Scientist: An aspartate in a loop of the target, a Streptomyces SMI1/KNR4 family protein, sits against all three binding loops (CDRs) of the starting nanobody.

The target is: MRRVISELMARRINEYLADPSGASAIPRIYPPASQQEISQLEATAGQLLDSYYREFLSVTDGMDGFYLSHCVLGCRNRSGGRGAGVLQFRDGTREDGTPADVGLPDDVMLFPVSVNRDVSQAIFMIDCPDVLPERIW

The nanobody, numbered sequentially, is: QVQLVESGGGLVQAGGSLRLSCAASGSTFSTYNMGWYRQAPGKQRDFLAVIYTGGRTRYADSVKGRFTISRDNAKNTAYLQMNSLKVEDTAVYYCAALDPRYYDKQYWGQGTQVTVSS

This is the structural model for those sequences.
Amino acid sequence: MRRVISELMARRINEYLADPSGASAIPRIYPPASQQEISQLEATAGQLLDSYYREFLSVTDGMDGFYLSHCVLGCRNRSGGRGAGVLQFRDGTREDGTPADVGLPDDVMLFPVSVNRDVSQAIFMIDCPDVLPERIW
Amino acid sequence: QVQLVESGGGLVQAGGSLRLSCAASGSTFSTYNMGWYRQAPGKQRDFLAVIYTGGRTRYADSVKGRFTISRDNAKNTAYLQMNSLKVEDTAVYYCAALDPRYYDKQYWGQGTQVTVSS
Repeated sequence: MRRVISELMARRINEYLADPSGASAIPRIYPPASQQEISQLEATAGQLLDSYYREFLSVTDGMDGFYLSHCVLGCRNRSGGRGAGVLQFRDGTREDGTPADVGLPDDVMLFPVSVNRDVSQAIFMIDCPDVLPERIW
Repeated sequence: QVQLVESGGGLVQAGGSLRLSCAASGSTFSTYNMGWYRQAPGKQRDFLAVIYTGGRTRYADSVKGRFTISRDNAKNTAYLQMNSLKVEDTAVYYCAALDPRYYDKQYWGQGTQVTVSS
């Protein structure tokens, strides 16, 4: 995981340096989450965290500017801003019946792991291998 | 509103077995995912297992193969069968009712102490 993140950072730095317009941005990384912080996040999620997401958090506790306008949510960046606002977006998505419309079961727990700048898109971690083998939605 | 009461904790020797129960009251039990967690002194509360309303189960790696979660909707009760207990399993064990429709509404029991002696 550390190597993958380092390679990503190197590519994004090179893109930044090659762009005279200044529109490219270098992602912001953070000090790693402790195993205690990750375990507390897992309790809040109401499901096992994905093993790659745990490994990611052990290298960097989230990331700003990960993909387009998305950030990756960590342990420490969920209490304010778009990290808090994503919970309202999730509740609206649940109330609209969107998970059922795409075949997810009624008992799926939607845990936000990524959100865009204006809180109009999110990526959720799920645990429904019989319906969808991926851990993200 | 749901109220949860854990029972079945106590003192057990290493290698022994114990069965925890979580009795629910005050709401429709069958609509909740049910989870078991534990907390050792000075540590955060750790996820152990979940049983979904459809009956599917998931386990933390630390307990997989030793612990079994189950539910009986007719009795409004969830269970945790703990086998091959180790001294490091010593903790307060909590059950939780997890509402997938309103996930901010997590209901917790008071906890039951499990102590594993060598």

Colleague: That is target Asp107. Nearby, the nanobody's CDR2 reaches target Asp127, and its CDR3 reaches Arg90 on a target helix. Every structure and binding effect here is predicted by computation, not measured.

Scientist: The first round mutates binder Pro100 to Glu and Tyr103 to Glu, in CDR3. Proline packs against target Asp107, tyrosine against Leu87 and Arg90. Favourable or unfavourable?

Colleague: Strongly unfavourable, by prediction. No reliable pose emerges. Negative charge beside Asp107 could be repelled, but the two mutations cannot be separated. The start remains the working design.

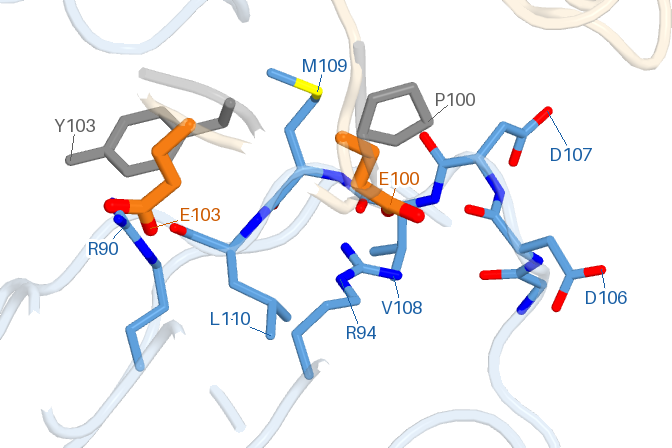
Pro100 to Glu and Tyr103 to Glu overlaid on the earlier pose near target Arg90 and Asp107, with old side chains gray, new ones orange and target residues blue. The close-ups each come from a single predicted structure, whose polar contacts are dashed; the description keeps to bonds found in a majority of the models.

Scientist: Take binder Arg58 to Trp with Pro100 to His. The CDR2 arginine touches target Pro129 and salt-bridges Asp127, while proline touches Asp107. Is the target held less tightly?

Colleague: Yes, far less tightly in the model, so both are dropped. The placement is uncertain, though either larger side chain might crowd the target's loops.

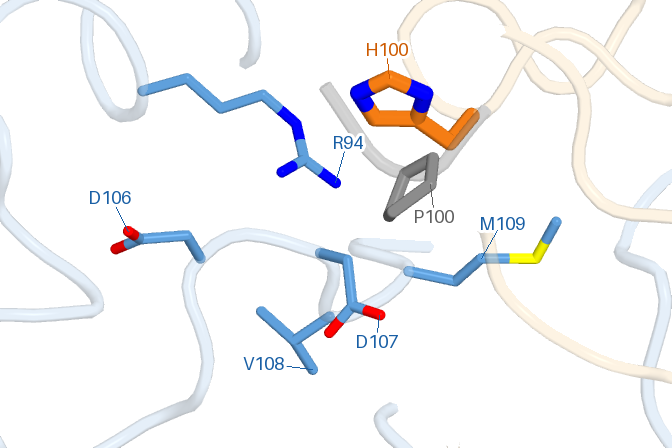
Pro100 to His near target Arg94, Asp107 and Met109.

Scientist: In CDR2, Tyr52 touches target Asp107 and hydrogen-bonds to Asp127, whose backbone bonds to binder Arg56. What happens with Tyr52 to His and Arg56 to Trp?

Colleague: Predicted binding goes down, and neither stays. There is no dependable pose, but histidine may be too short to span both aspartates.

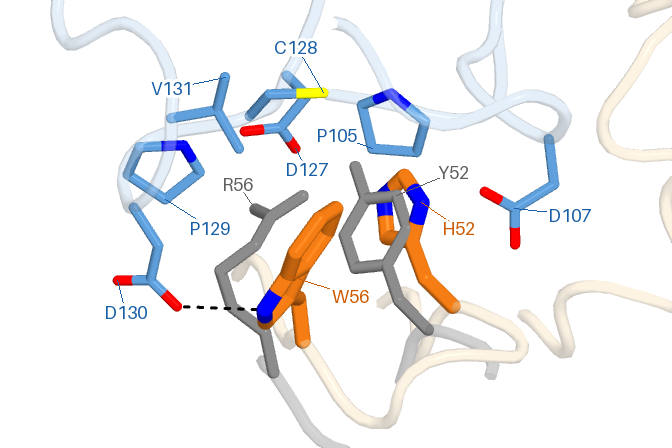
Tyr52 to His and Arg56 to Trp near target Asp107, Asp127 and Pro129.

Scientist: Is Pro100 to Gln alone favourable, replacing the ring against target Asp107?

Colleague: It is predicted to be unfavourable, so proline stays. The complex is poorly defined; perhaps flexible glutamine loses proline's compact packing.

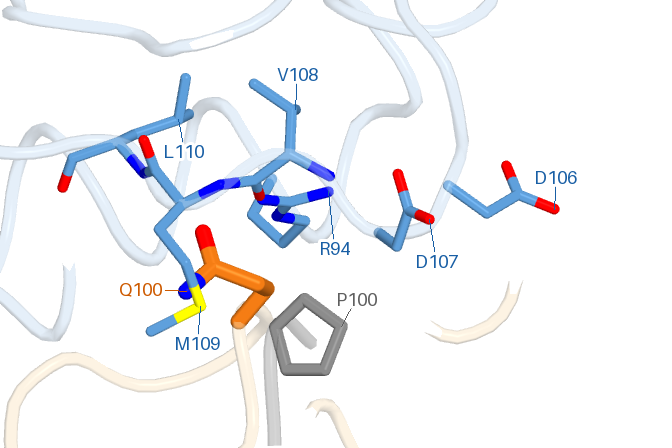
Pro100 to Gln overlaid on the earlier pose near target Arg94 and Asp107.

Scientist: At that same Asp107 contact, does Pro100 to Tyr loosen the hold?

Colleague: No, the computed hold is about equal. Tyrosine packs against target Arg94, Asp106 and Asp107, and its backbone bonds to Arg94. Binder Tyr52 loses its bond to Asp127, and binder Asp104 its salt bridge to Arg90, so gains and losses may cancel. Proline stays.

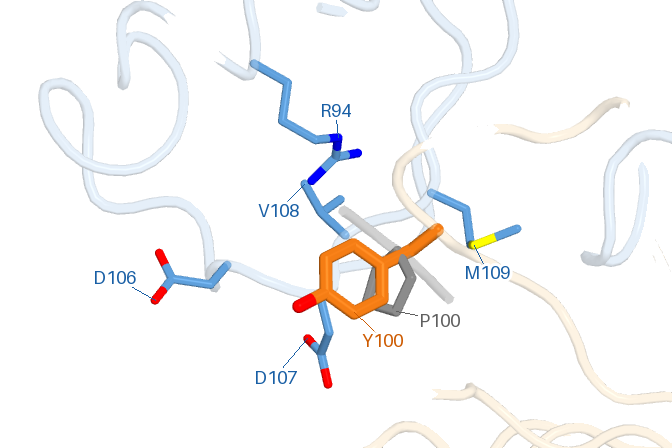
Pro100 to Tyr near target Arg94, Asp106 and Asp107.

Scientist: What about Tyr52 to His with Thr53 to Asn? Both original residues touch target Asp107, with hydrogen bonds from threonine to Asp107 and tyrosine to Asp127.

Colleague: Binding likely falls sharply, and the pair is discarded. No convincing pose forms. Both variants with His52 fare poorly, which suggests tyrosine matters, though neither isolates it.

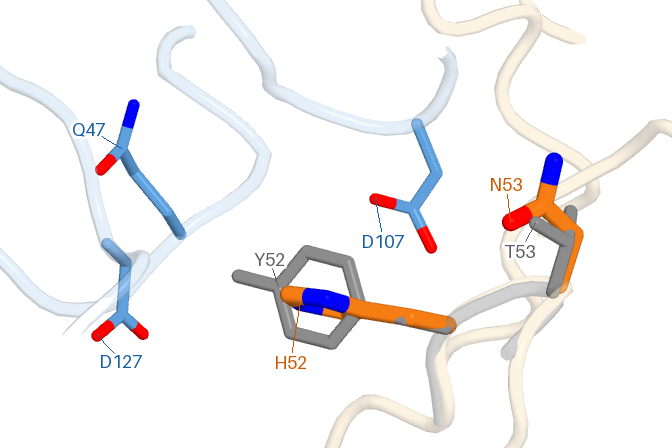
Tyr52 to His and Thr53 to Asn overlaid on the earlier pose near target Asp107 and Asp127.

Scientist: Now Gly54 to Arg with Arg56 to Tyr. Glycine's backbone bonds to target Asp107, and arginine bonds to Asp127's backbone. Favourable or not?

Colleague: Favourable, as predicted, and this becomes the working design. Arg54 packs against target Pro105 and Asp107 and salt-bridges Asp130, while Tyr56 lies against Pro129 and Asp130. A positive charge among aspartates and a ring against proline both plausibly help. Binder Arg58, however, leaves Pro129 and sits near target Arg135.

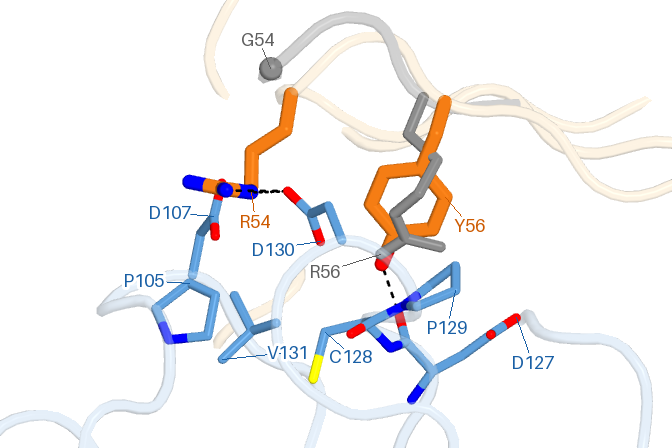
Gly54 to Arg and Arg56 to Tyr near target Asp107, Pro129 and Asp130.

Scientist: Binder Tyr56 now covers target Pro129 and Asp130, and CDR3's Arg101 rests against the like-charged target Arg94. Does Tyr56 to Gly with Arg101 to Tyr weaken the grip?

Colleague: Yes, greatly, in the prediction, so neither is kept. The pose is unresolved, but losing the ring at 56 may outweigh any relief from repulsion.

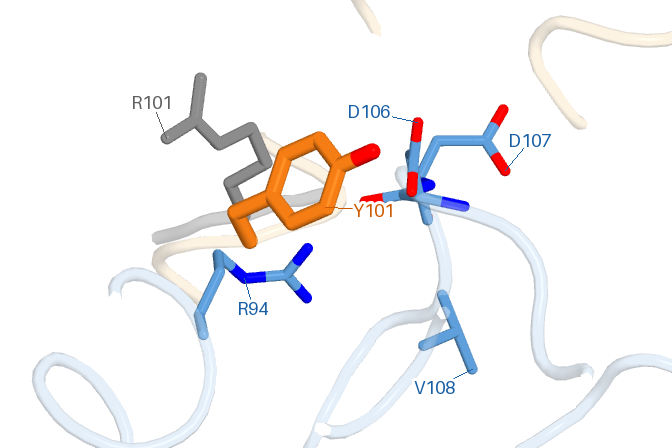
Arg101 to Tyr overlaid on the earlier pose near target Arg94 and Asp106.

Scientist: Binder Arg58 salt-bridges target Asp127 and lies near Arg135. What does Arg58 to Asn do?

Colleague: Binding likely goes up, and Asn58 joins the working design. It hydrogen-bonds to Asp127, and binder Asn33, Tyr52 and Thr53 gain contacts with Asp107. A small neutral amide probably satisfies Asp127 without repelling Arg135.

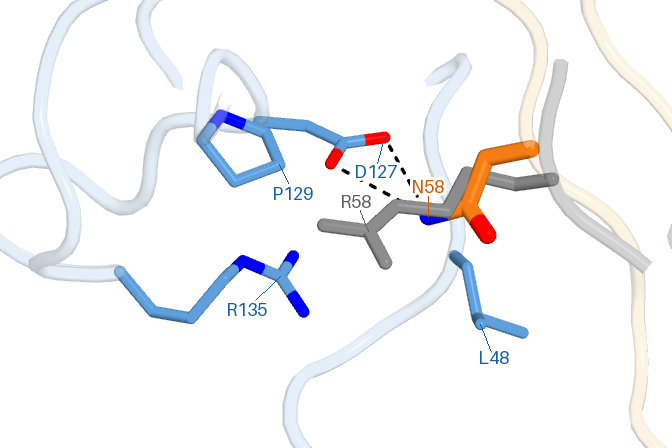
Arg58 to Asn near target Asp127 and Arg135.

Scientist: Binder Tyr103 currently packs against target Arg90 and Met109. Is Tyr103 to Phe favourable or unfavourable?

Colleague: Neither; it looks neutral in the model. Phenylalanine touches target Leu87, Arg90, Phe111 and Pro112, so the hydroxyl seems dispensable. The working design is unchanged.

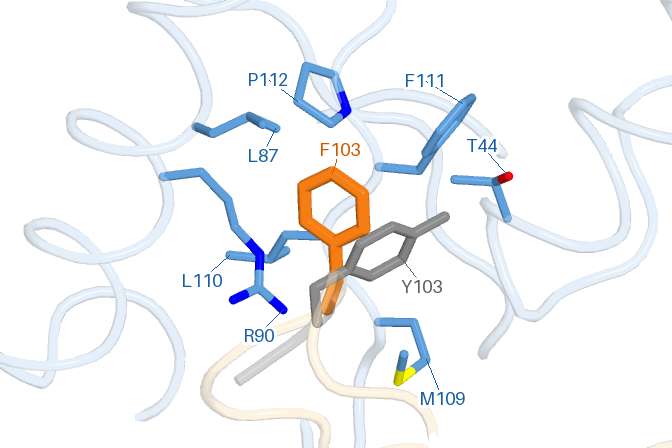
Tyr103 to Phe near target Leu87, Arg90, Phe111 and Pro112.

Scientist: Binder Tyr56 bonds to target Asp127 and packs against it, Pro129 and Asp130. Is binding looser after Tyr56 to Asn?

Colleague: Yes, it is expected to be much looser, so tyrosine stays. Asparagine bonds to Asp130 but loses the packing, and binder Arg54 loses its backbone bond to Asp127 and its contact with Cys128. The ring probably both covers this loop and steadies Arg54.

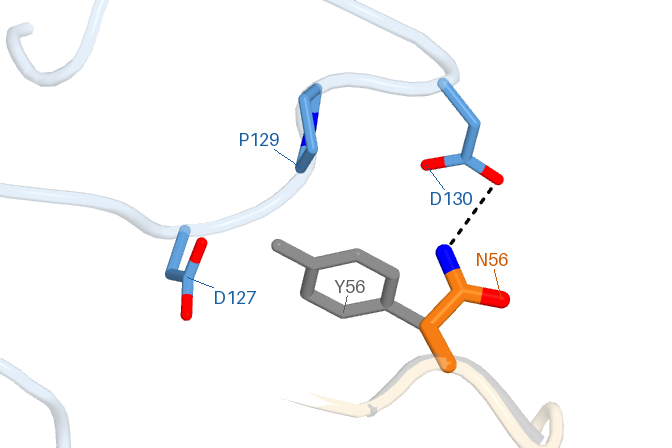
Tyr56 to Asn near target Asp127, Pro129 and Asp130.

Scientist: What happens with Val50 to Arg and Tyr59 to His? In CDR2, valine only grazes target Gly46 and Asp127, and tyrosine grazes Leu48.

Colleague: Predicted binding drops steeply, and both are set aside. The nanobody docks differently, with Arg50 against target Phe89 and bonded to Val119's backbone, and His59's backbone bonded to Gln88. Arginine may not fit the original interface, though its effect isn't isolated.

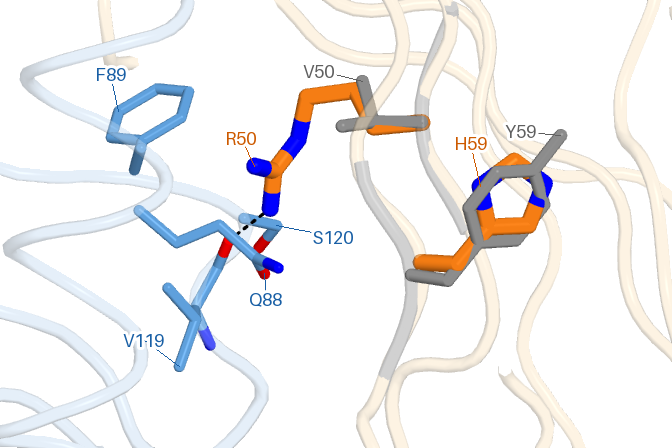
Val50 to Arg and Tyr59 to His near target Gln88, Phe89 and Val119, with the earlier binder overlaid on the variant's pose.

Scientist: Consider Tyr102 to His with Tyr103 to Glu, in CDR3. Tyr102 has no lasting contact, and Tyr103 touches target Arg90 and Met109. Favourable or unfavourable?

Colleague: Favourable in the prediction, and both enter the working design. Glu103 salt-bridges target Arg90 and Arg94, bonds to Leu110's backbone and packs against Met109, which binder Pro100 now touches too. His102 makes no consistent contact, so charge pairing is the likelier cause, though unproven. That also casts suspicion on Glu100 in the first round.

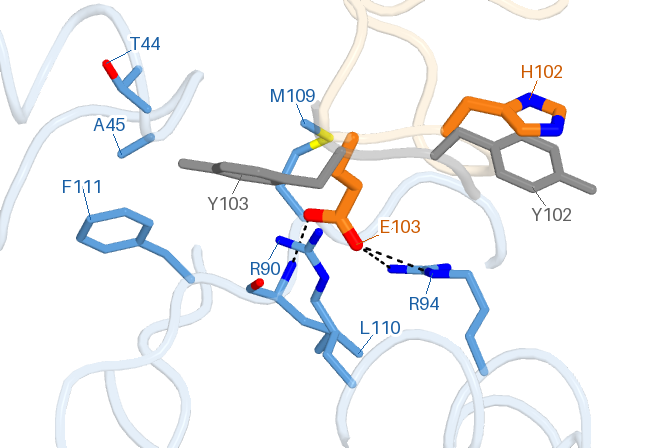
Tyr102 to His and Tyr103 to Glu near target Arg90, Arg94 and Leu110.

Scientist: CDR1's Asn33 bonds to target Asp107's backbone, while binder Tyr59 skims Leu48. Does Asn33 to Asp with Tyr59 to Ile slacken the hold?

Colleague: Yes, the modelled hold is far weaker, so neither is retained. No trustworthy pose appears. Aspartate lacks asparagine's hydrogen-bond donor and could repel Asp107, though Ile59 may contribute.

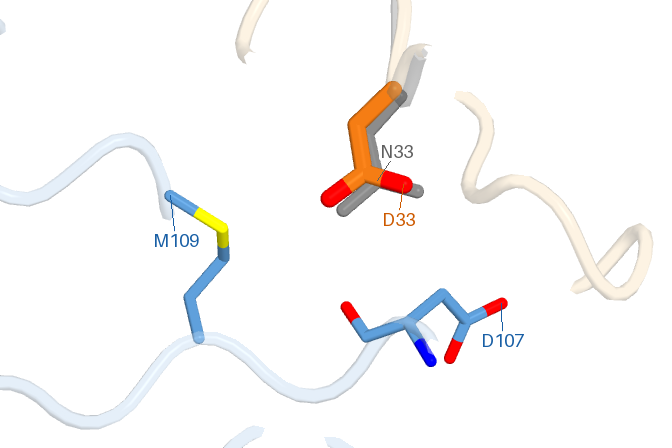
Asn33 to Asp overlaid on the earlier pose near target Asp107 and Met109.

Scientist: And Asn33 to Gly with Asp99 to Leu? Asparagine makes that same backbone bond, and CDR3's Asp99 brushes target Met109.

Colleague: Binding likely plunges, again without a settled pose, and the working design stands. Both replacements of Asn33 remove its amide, a possible shared cause, but each comes with another mutation.

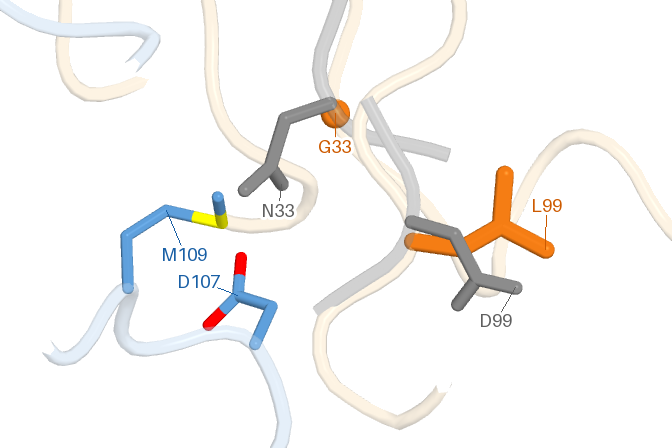
Asn33 to Gly and Asp99 to Leu near target Asp107 and Met109.

Scientist: Which design comes out best overall?

Colleague: The one carrying Gly54 to Arg, Arg56 to Tyr, Arg58 to Asn, Tyr102 to His and Tyr103 to Glu. It is predicted to bind far better than the start, with moderate confidence in its interface.

Its sequence is: QVQLVESGGGLVQAGGSLRLSCAASGSTFSTYNMGWYRQAPGKQRDFLAVIYTRGYTNYADSVKGRFTISRDNAKNTAYLQMNSLKVEDTAVYYCAALDPRHEDKQYWGQGTQVTVSS

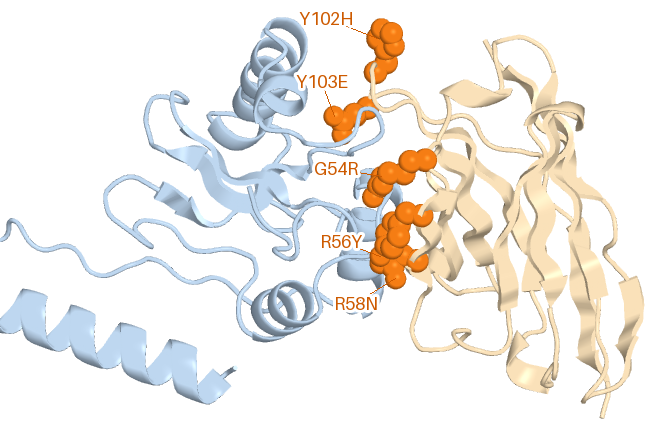
The final complex, with the target pale blue, the binder pale orange and side chains that differ from the start as orange spheres.

Scientist: So what does this target want from a binder?

Colleague: The predictions favour hydrogen-bond donors around its acidic loops: binder Asn33 and Thr53 at Asp107, Tyr52 and Asn58 at Asp127, and positive Arg54 between Asp107 and Asp130. They favour an aromatic ring at 56 against target Pro129, proline or tyrosine at 100, and apparently an acid at 103 facing target Arg90 and Arg94. Framework Tyr37 and Phe47 supply packing around target Ala43 and Leu48.

They argue against shrinking Tyr56, glutamine at 100, and positive charge near target Arg135. Less certainly, since those mutations come in pairs, they discourage acids beside Asp107, a long charged side chain at 50, and replacing Asn33 or Tyr52.